Researcher: The target is the flagellar export chaperone FliS from Bacillaceae: MDYNQVIEIYKNNQLQTAPAKELVRFLLEAGIACIQKAAAEIQSGNIAERNESLKKAQLIVSELSLCVNGEADGGSETAAVLGFIYRQLIMANIDAELQPLQEAEKYLREILRVWQESLDRNR

The starting design is a 77-residue minibinder: MKKKVKKVKKVISNYNYGVNPEVDEIFDKILKKVENGEKVDADLFEEAFEVILSAEEDVQVELAIGLLRFYRILFKA

The two are predicted to dock like this:
């Protein structure tokens, strides 16, 4: 095994800037807010607003998944959980059900907790 | 180089110019660096994020997604 090749792969597959990590944290928080808004819109029967909130949450989750995929420090696992969250958001949009949104929020908050801990270790 | 410029321009084309002059300027700065073959470093990325956080809340998410797409094009692709 060529260590120089391994080191180069790690460098190419990692988020290498602190501002990129803060950007990811910001979008995780925004996704949680969109899910919370969609849940309130389901309960109030505001279908058009709900669809818009869910589309924004779906976009956030899919873009985060693309960014973190291939990260050596659990990026593939994080991307898989984001994929599950994305599917819950799709189900919530189809069925107008709160339970998929509750699942999506739960796991997105867990990702945020882990991500915030990673930022704190690098300070 | 021409591929990166085209991808960056596509991200910018989904952005609403004229609403926030500071964001307009930063996104243009990123595009010019890419066009000139210059690297977009961490300092410029941090500047872009700070400008986005100073924007109105109703557009911050869209701008942040745009910046994340720039990051993917410039550093991961």
């Amino acid at each position: 095994m060529d260590y120089n090749q391994v080191i180069e792969i790690y460098k190419n597959n990692q988020l290498q800037t602190a501002p990129a990590k803060e950007l990811v944290r910001f979008l995780l928080e925004a996704g949680i807010a969109c899910i919370q808004k969609a849940a309130a819109e389901i309960q109030s029967g505001n279908i058009a607003e709900r669809n818009e909130s869910l589309k924004k949450a779906q976009l956030i989750v899919s873009e985060l998944s693309l960014c973190v995929n291939g990260e050596a420090d659990g990026g593939s696992e994080t991307a898989a959980v984001l994929g599950f969250i994305y599917r819950q958001l799709i189900m919530a949009n189809i069925d107008a059900e709160l339970q998929p949104l509750q699942e999506a929020e739960k796991y997105l908050r867990e990702i945020l907790r882990v991500w915030q801990e990673s930022l704190d270790r690098n300070r | 180089m021409k591929k990166k410029v085209k991808k960056v321009k596509k991200v910018i084309s989904n952005y609403n110019y004229g609403v926030n002059p500071e964001v307009d300027e930063i996104f243009d700065k990123i595009l010019k660096k890419v066009e000139n073959g210059e690297k977009v470093d961490a300092d410029l990325f941090e500047e872009a994020f700070e400008v986005i956080l100073s924007a109105e809340e109703d557009v911050q998410v869209e701008l942040a997604i745009g910046l994340l797409r720039f990051y993917r094009i410039l550093f991961k692709a």

How does it sit?

Modeller: Binder helices 3 and 4 cover a largely hydrophobic patch. F45 and F49 lie around target P19 and L23, while L68 nestles among target L23, L27, E63, L64 and C67. Binder R69 forms a salt bridge with target E63. All structures and outcomes here are predictions, untested by experiment.

Researcher: What happens with the binder swaps A42->H, F49->I and R72->Q?

Modeller: The mutant comes out behind in the prediction. I49 gives up target E22 and F26 while gaining P19. H42 moves from target T17 to P19, and Q72 from L66 to C67. Binder L68 also loses several neighbours, which may contribute.

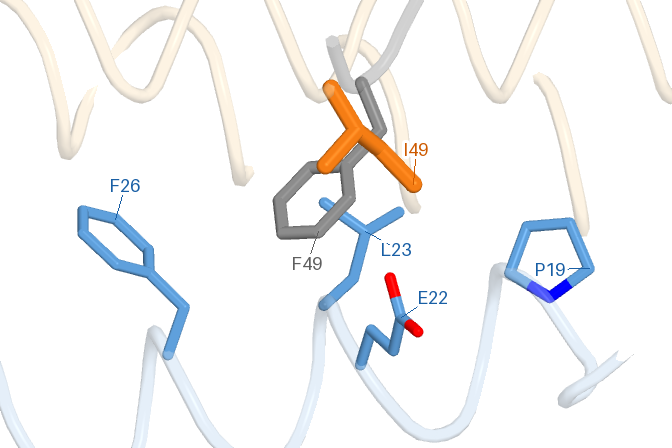
F49->I beside target P19, E22, L23 and F26, with the old side chain gray, the new orange and target residues blue. These views use one predicted model apiece and draw its polar contacts as dashes; the text goes by what most predictions agree on, which may be fewer bonds.

Researcher: And E46->R, E50->D and V59->L?

Modeller: The predicted effect is positive, making this the current lead. R46 keeps the contact with target P19 and adds a salt bridge to E22. Replacing a like charge with an opposite one plausibly helps, although the other swaps, which make no steady target contact, could also contribute.

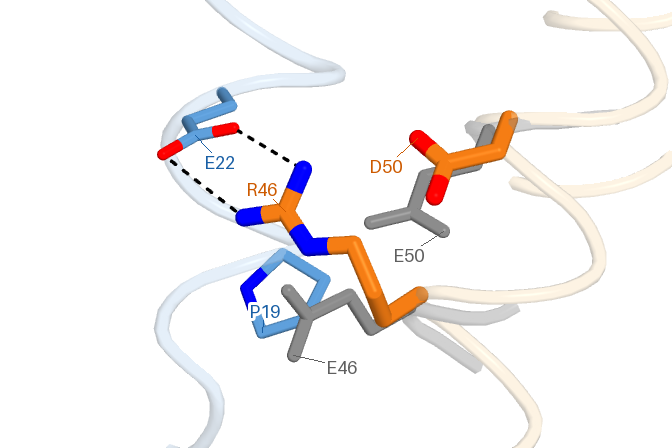
E46->R and E50->D with target P19 and E22.

Researcher: What about L68->F, Y71->T and K76->R?

Modeller: This is expected to be a weaker binder. F68 keeps leucine's partners and adds target Y10, but T71 trades target A20 and C67 for L15. R76 loses lysine's hydrogen bond to the target C67 backbone and its salt bridge to target E71.

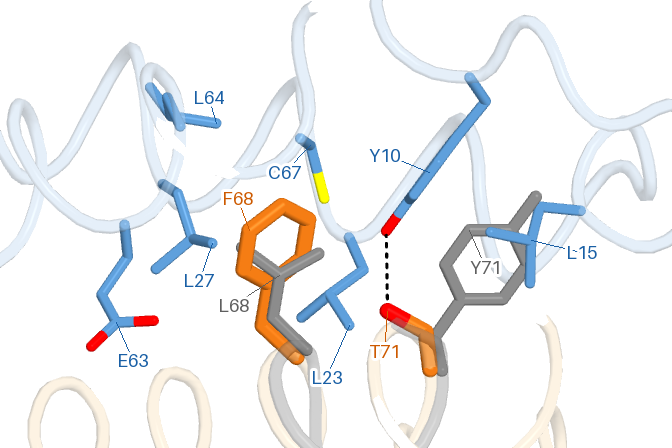
L68->F and Y71->T near target Y10, L15, L23 and C67.

Researcher: R46->N, L68->M and F75->I?

Modeller: The predicted effect is negative. Neutral N46 loses the salt bridge to target E22, M68 exchanges target L64 for V24, and I75 loses a faint contact with target Q16. The missing charge pair is one likely cost.

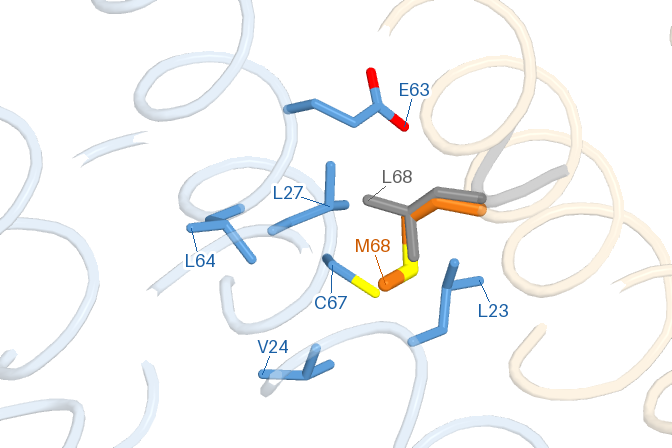
L68->M among target L23, V24, L27 and L64.

Researcher: How do I26->V, V34->T and F49->L fare?

Modeller: They come out ahead in the prediction and are carried into the current lead. L49 touches target P19 and L23, releasing E22 and F26, while the helix 2 swaps make no steady target contact. Isoleucine made the same trade in a losing mutant, so these contacts don't explain the gain.

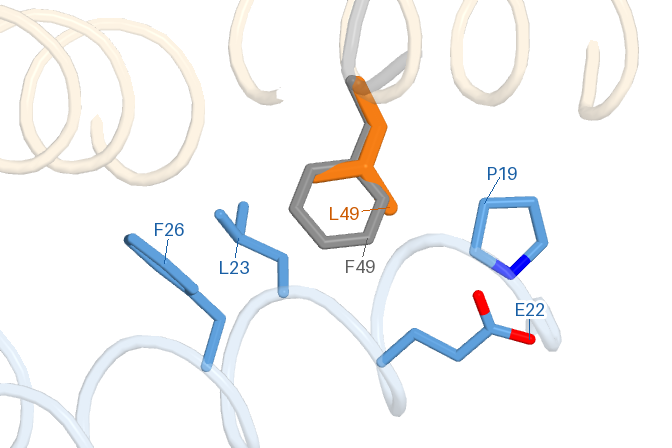
F49->L beside target P19, E22, L23 and F26.

Researcher: K3->L, K39->P and F70->I?

Modeller: The predicted effect is about neutral, and the current lead stays. None of these positions steadily touches the target, before or after.

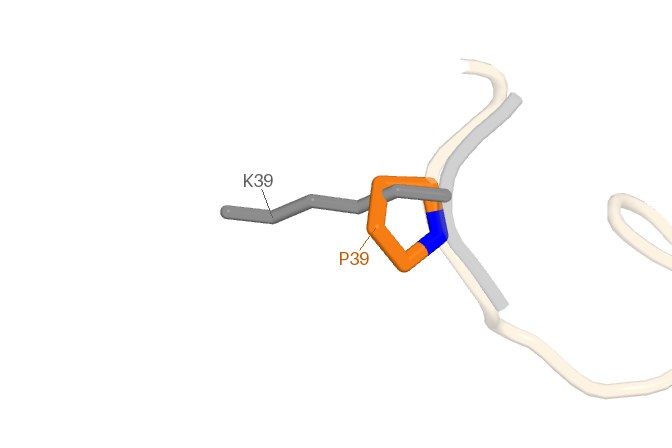
K39->P, with no target residue close enough to draw.

Researcher: What do F45->Y, I65->Y and K76->R do?

Modeller: The mutant is expected to be a much weaker binder. Y45 loses target L23, perhaps because its hydroxyl suits that nonpolar spot poorly. Y65 adds target I60, but binder L68 loses target L64, suggesting crowding. R76 keeps the backbone hydrogen bond without the salt bridge.

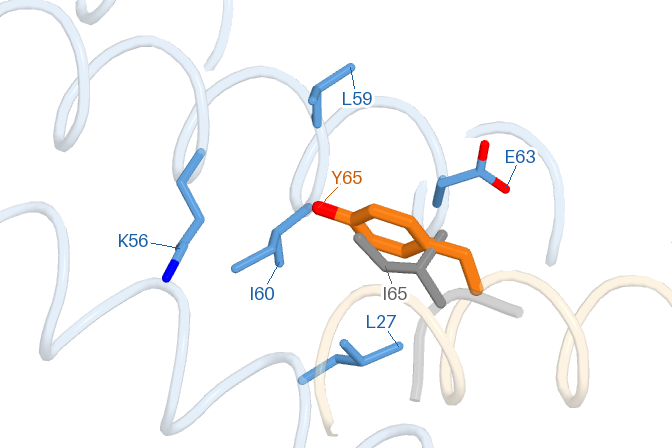
I65->Y near target L59, I60 and E63.

Researcher: R46->S, V61->R and A64->Y?

Modeller: This comes out far behind in the prediction, with no reliable placement on the target. Serine cannot keep the salt bridge, arginine would bring positive charge near target K56, and tyrosine may not fit where alanine met target F26 and L27.

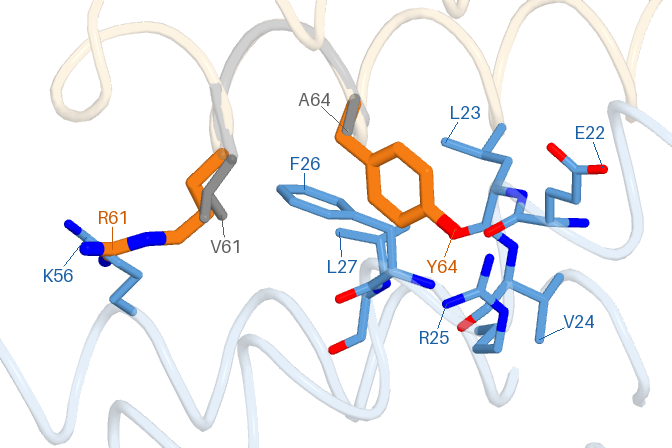
V61->R and A64->Y laid onto the earlier pose, near target F26, L27 and K56.

Researcher: How about F45->M, V61->M and A64->G?

Modeller: The predicted effect is negative. M61 additionally reaches target C34, but M45 has no steady hold on the target, and G64 only grazes target L23 and L27. Glycine also tends to destabilize helices.

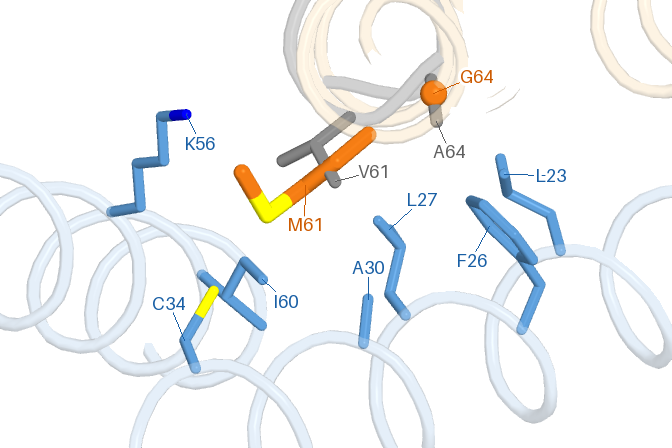
V61->M and A64->G near target L23, L27, C34 and I60.

Researcher: F45->S, L68->N and R69->E?

Modeller: The predicted effect is strongly negative. The pose shifts, with S45 hydrogen bonding to target T17, and N68 to target Y10 and E63. Those bonds apparently cannot replace the lost hydrophobic packing. E69 also puts a like charge beside target E63, where arginine paired favorably.

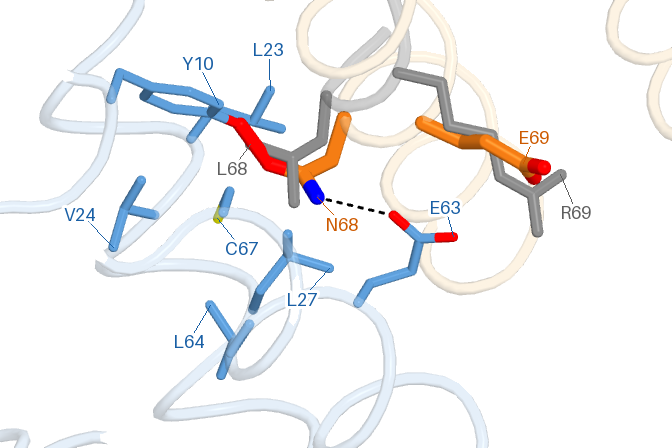
L68->N and R69->E near target Y10, L27 and E63.

Researcher: And L53->P, L68->I and R72->Q?

Modeller: This is expected to be a far weaker binder. P53 loses target F26 and may distort helix 3. I68, branched nearer the backbone, no longer reaches target E63 or L64, and Q72 only brushes target L66 and C67.

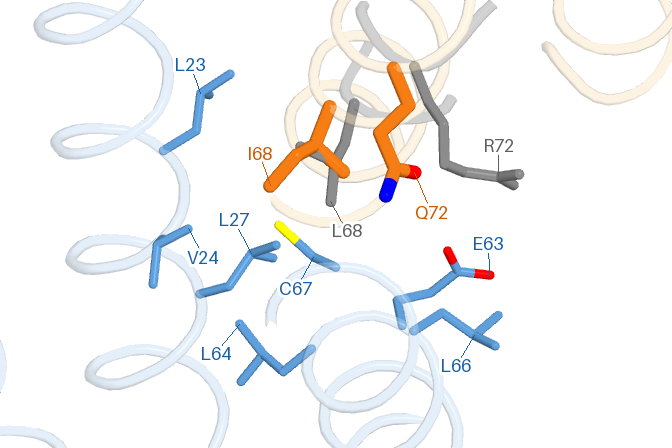
L68->I and R72->Q near target E63, L64, L66 and C67.

Researcher: What about F45->I, L49->F and L53->F?

Modeller: It comes out well behind in the prediction. I45 keeps target P19 but loses A20 and L23. F49 trades target P19 for E22, and F53 adds target I7. The new rings apparently don't compensate for the one removed.

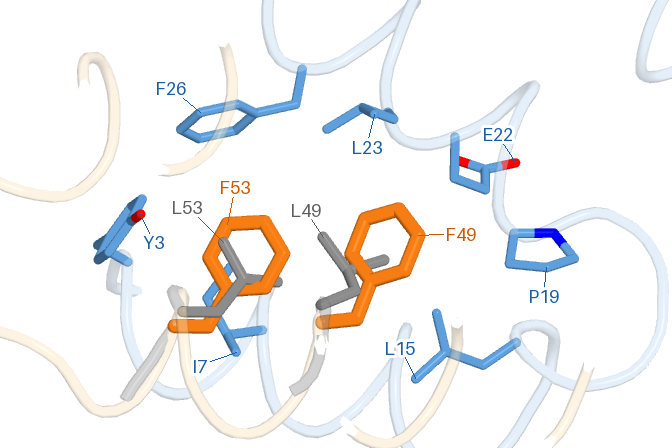
L49->F and L53->F near target I7, E22 and F26, with the old binder laid onto the new pose.

Researcher: F45->M, Q60->I and K76->R?

Modeller: The mutant is expected to be a weaker binder. I60 meets target F26 as glutamine did, but M45 only skims target P19. R76 loses both the hydrogen bond and the salt bridge.

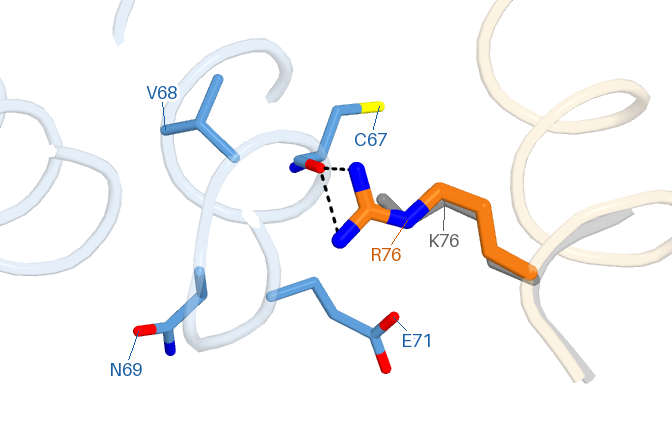
K76->R near target C67, N69 and E71, with the old binder laid onto the new pose.

Researcher: L49->R, L53->P and K76->E?

Modeller: The predicted effect is negative and large. R49 keeps target P19 and L23 but brings charge onto them. P53 leaves target F26, and E76 loses its contacts, possibly repelled by target E71. Binder R46 also loses its salt bridge.

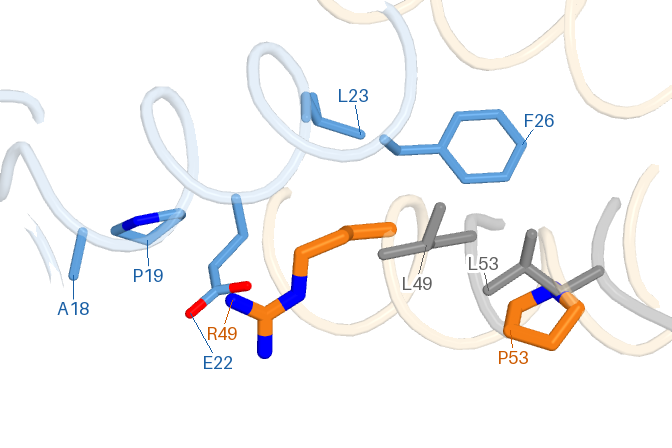
L49->R and L53->P near target P19, L23 and F26.

Researcher: How do R46->V, A64->W and R72->Y turn out?

Modeller: Far behind in the prediction, with no dependable pose. Valine cannot pair with target E22, and tyrosine replaces the arginine that lay on target L66. Tryptophan probably overfills the space by target F26 and L27, though nothing isolates that swap.

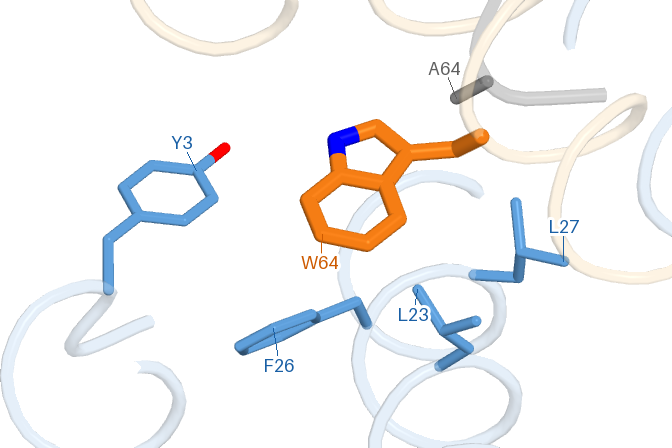
A64->W with target Y3, L23, F26 and L27.

Researcher: L53->F, A64->S and Y71->L?

Modeller: This is expected to be a much weaker binder. F53 and S64 keep their partners, although serine puts a hydroxyl against nonpolar side chains. L71 retains target L15 but loses A20, C67 and the hydrogen bond to the Q16 backbone, a plausible cost.

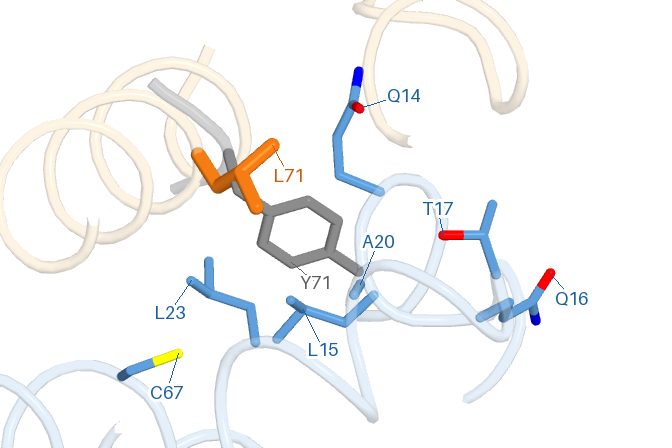
Y71->L near target L15, Q16, A20 and C67.

Researcher: What of F45->L, L68->F and Y71->T?

Modeller: The mutant comes out behind in the prediction. L45 holds only target P19. F68 adds target Y10, and T71 hydrogen bonds to it, but tyrosine's links to target Q16, A20 and C67 vanish. Binder Q60, V61 and A64 lose contacts too, hinting that helix 4 sits less snugly.

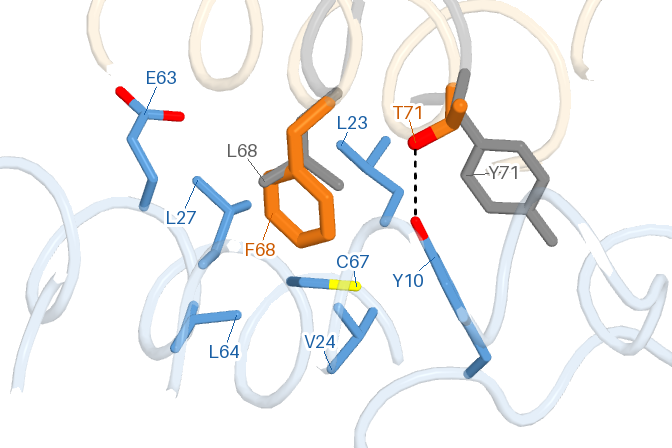
L68->F and Y71->T near target Y10, L23 and C67.

Researcher: F45->Q, Q60->M and Y71->A?

Modeller: The predicted effect is sharply negative, and the binder finds no convincing position. Both rings that covered target A20 are gone, which probably matters more than the swap beside target F26.

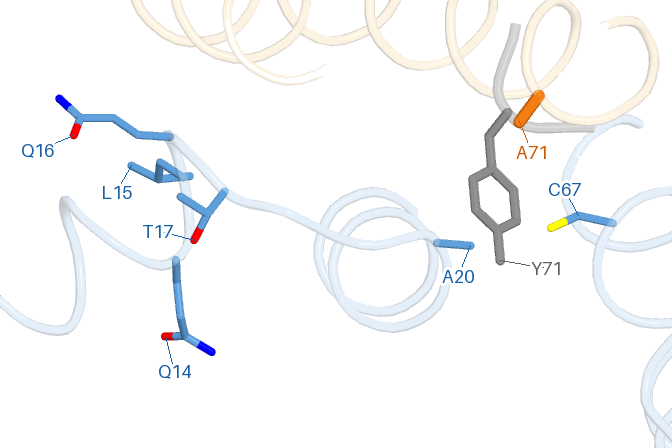
Y71->A with target L15, Q16, A20 and C67.

Researcher: And F45->S, Q60->D and R72->N?

Modeller: It comes out far behind in the prediction. S45 and N72 have no steady target contact, and D60 scarcely reaches target F26. Binder R46, L49 and L53 also lose contacts, suggesting that helix 3 loosens without F45.

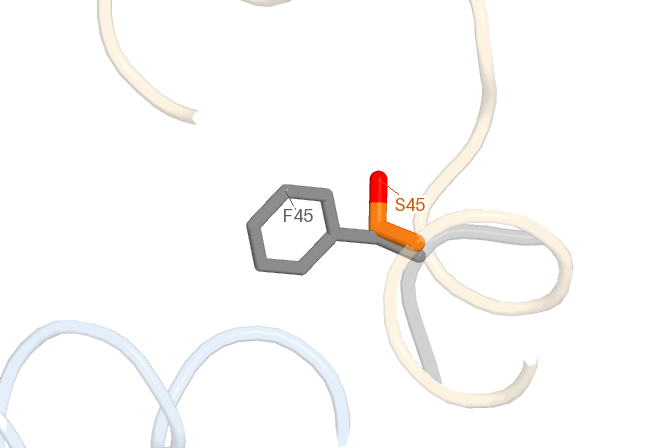
F45->S, with the old binder laid onto the new pose and no target residue close enough to draw.

Researcher: Which design is best overall?

Modeller: The one carrying I26->V, V34->T, E46->R, F49->L, E50->D and V59->L: MKKKVKKVKKVISNYNYGVNPEVDEVFDKILKKTENGEKVDADLFREALDVILSAEEDLQVELAIGLLRFYRILFKA

It has a confidently modelled interface and is expected to be a stronger binder than the start.

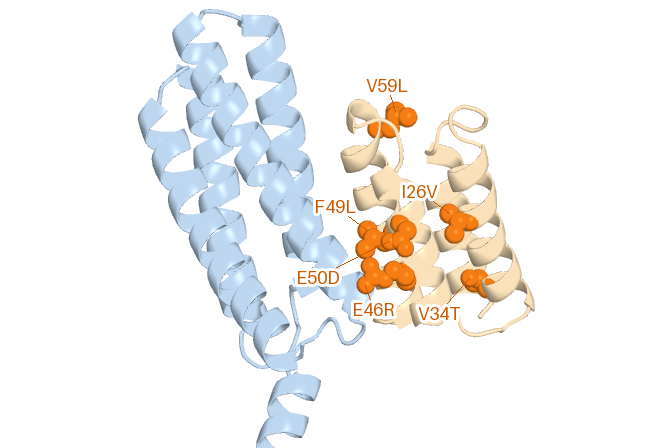
The final complex, with the target pale blue, the binder pale orange and changed side chains as orange spheres.

Researcher: What does this target want from a binder?

Modeller: The predictions favor a closely fitted hydrophobic centre: F45 over target P19, A20 and L23, L49 alongside it, L53 on target F26, and L68 among target L23, L27, L64 and C67. Binder position 64 seems to need a small nonpolar side chain, as alanine provides, while Y71 supplies both packing and a hydrogen bond to the target Q16 backbone.

Around that centre they favor positive charges, with binder R46, R69 and K76 facing target E22, E63 and E71 respectively. They disfavor polar replacements in the centre, bulk at binder position 64, proline in helix 3, and acidic residues opposite those glutamates. Because the swaps came in groups, each single-position preference remains an inference.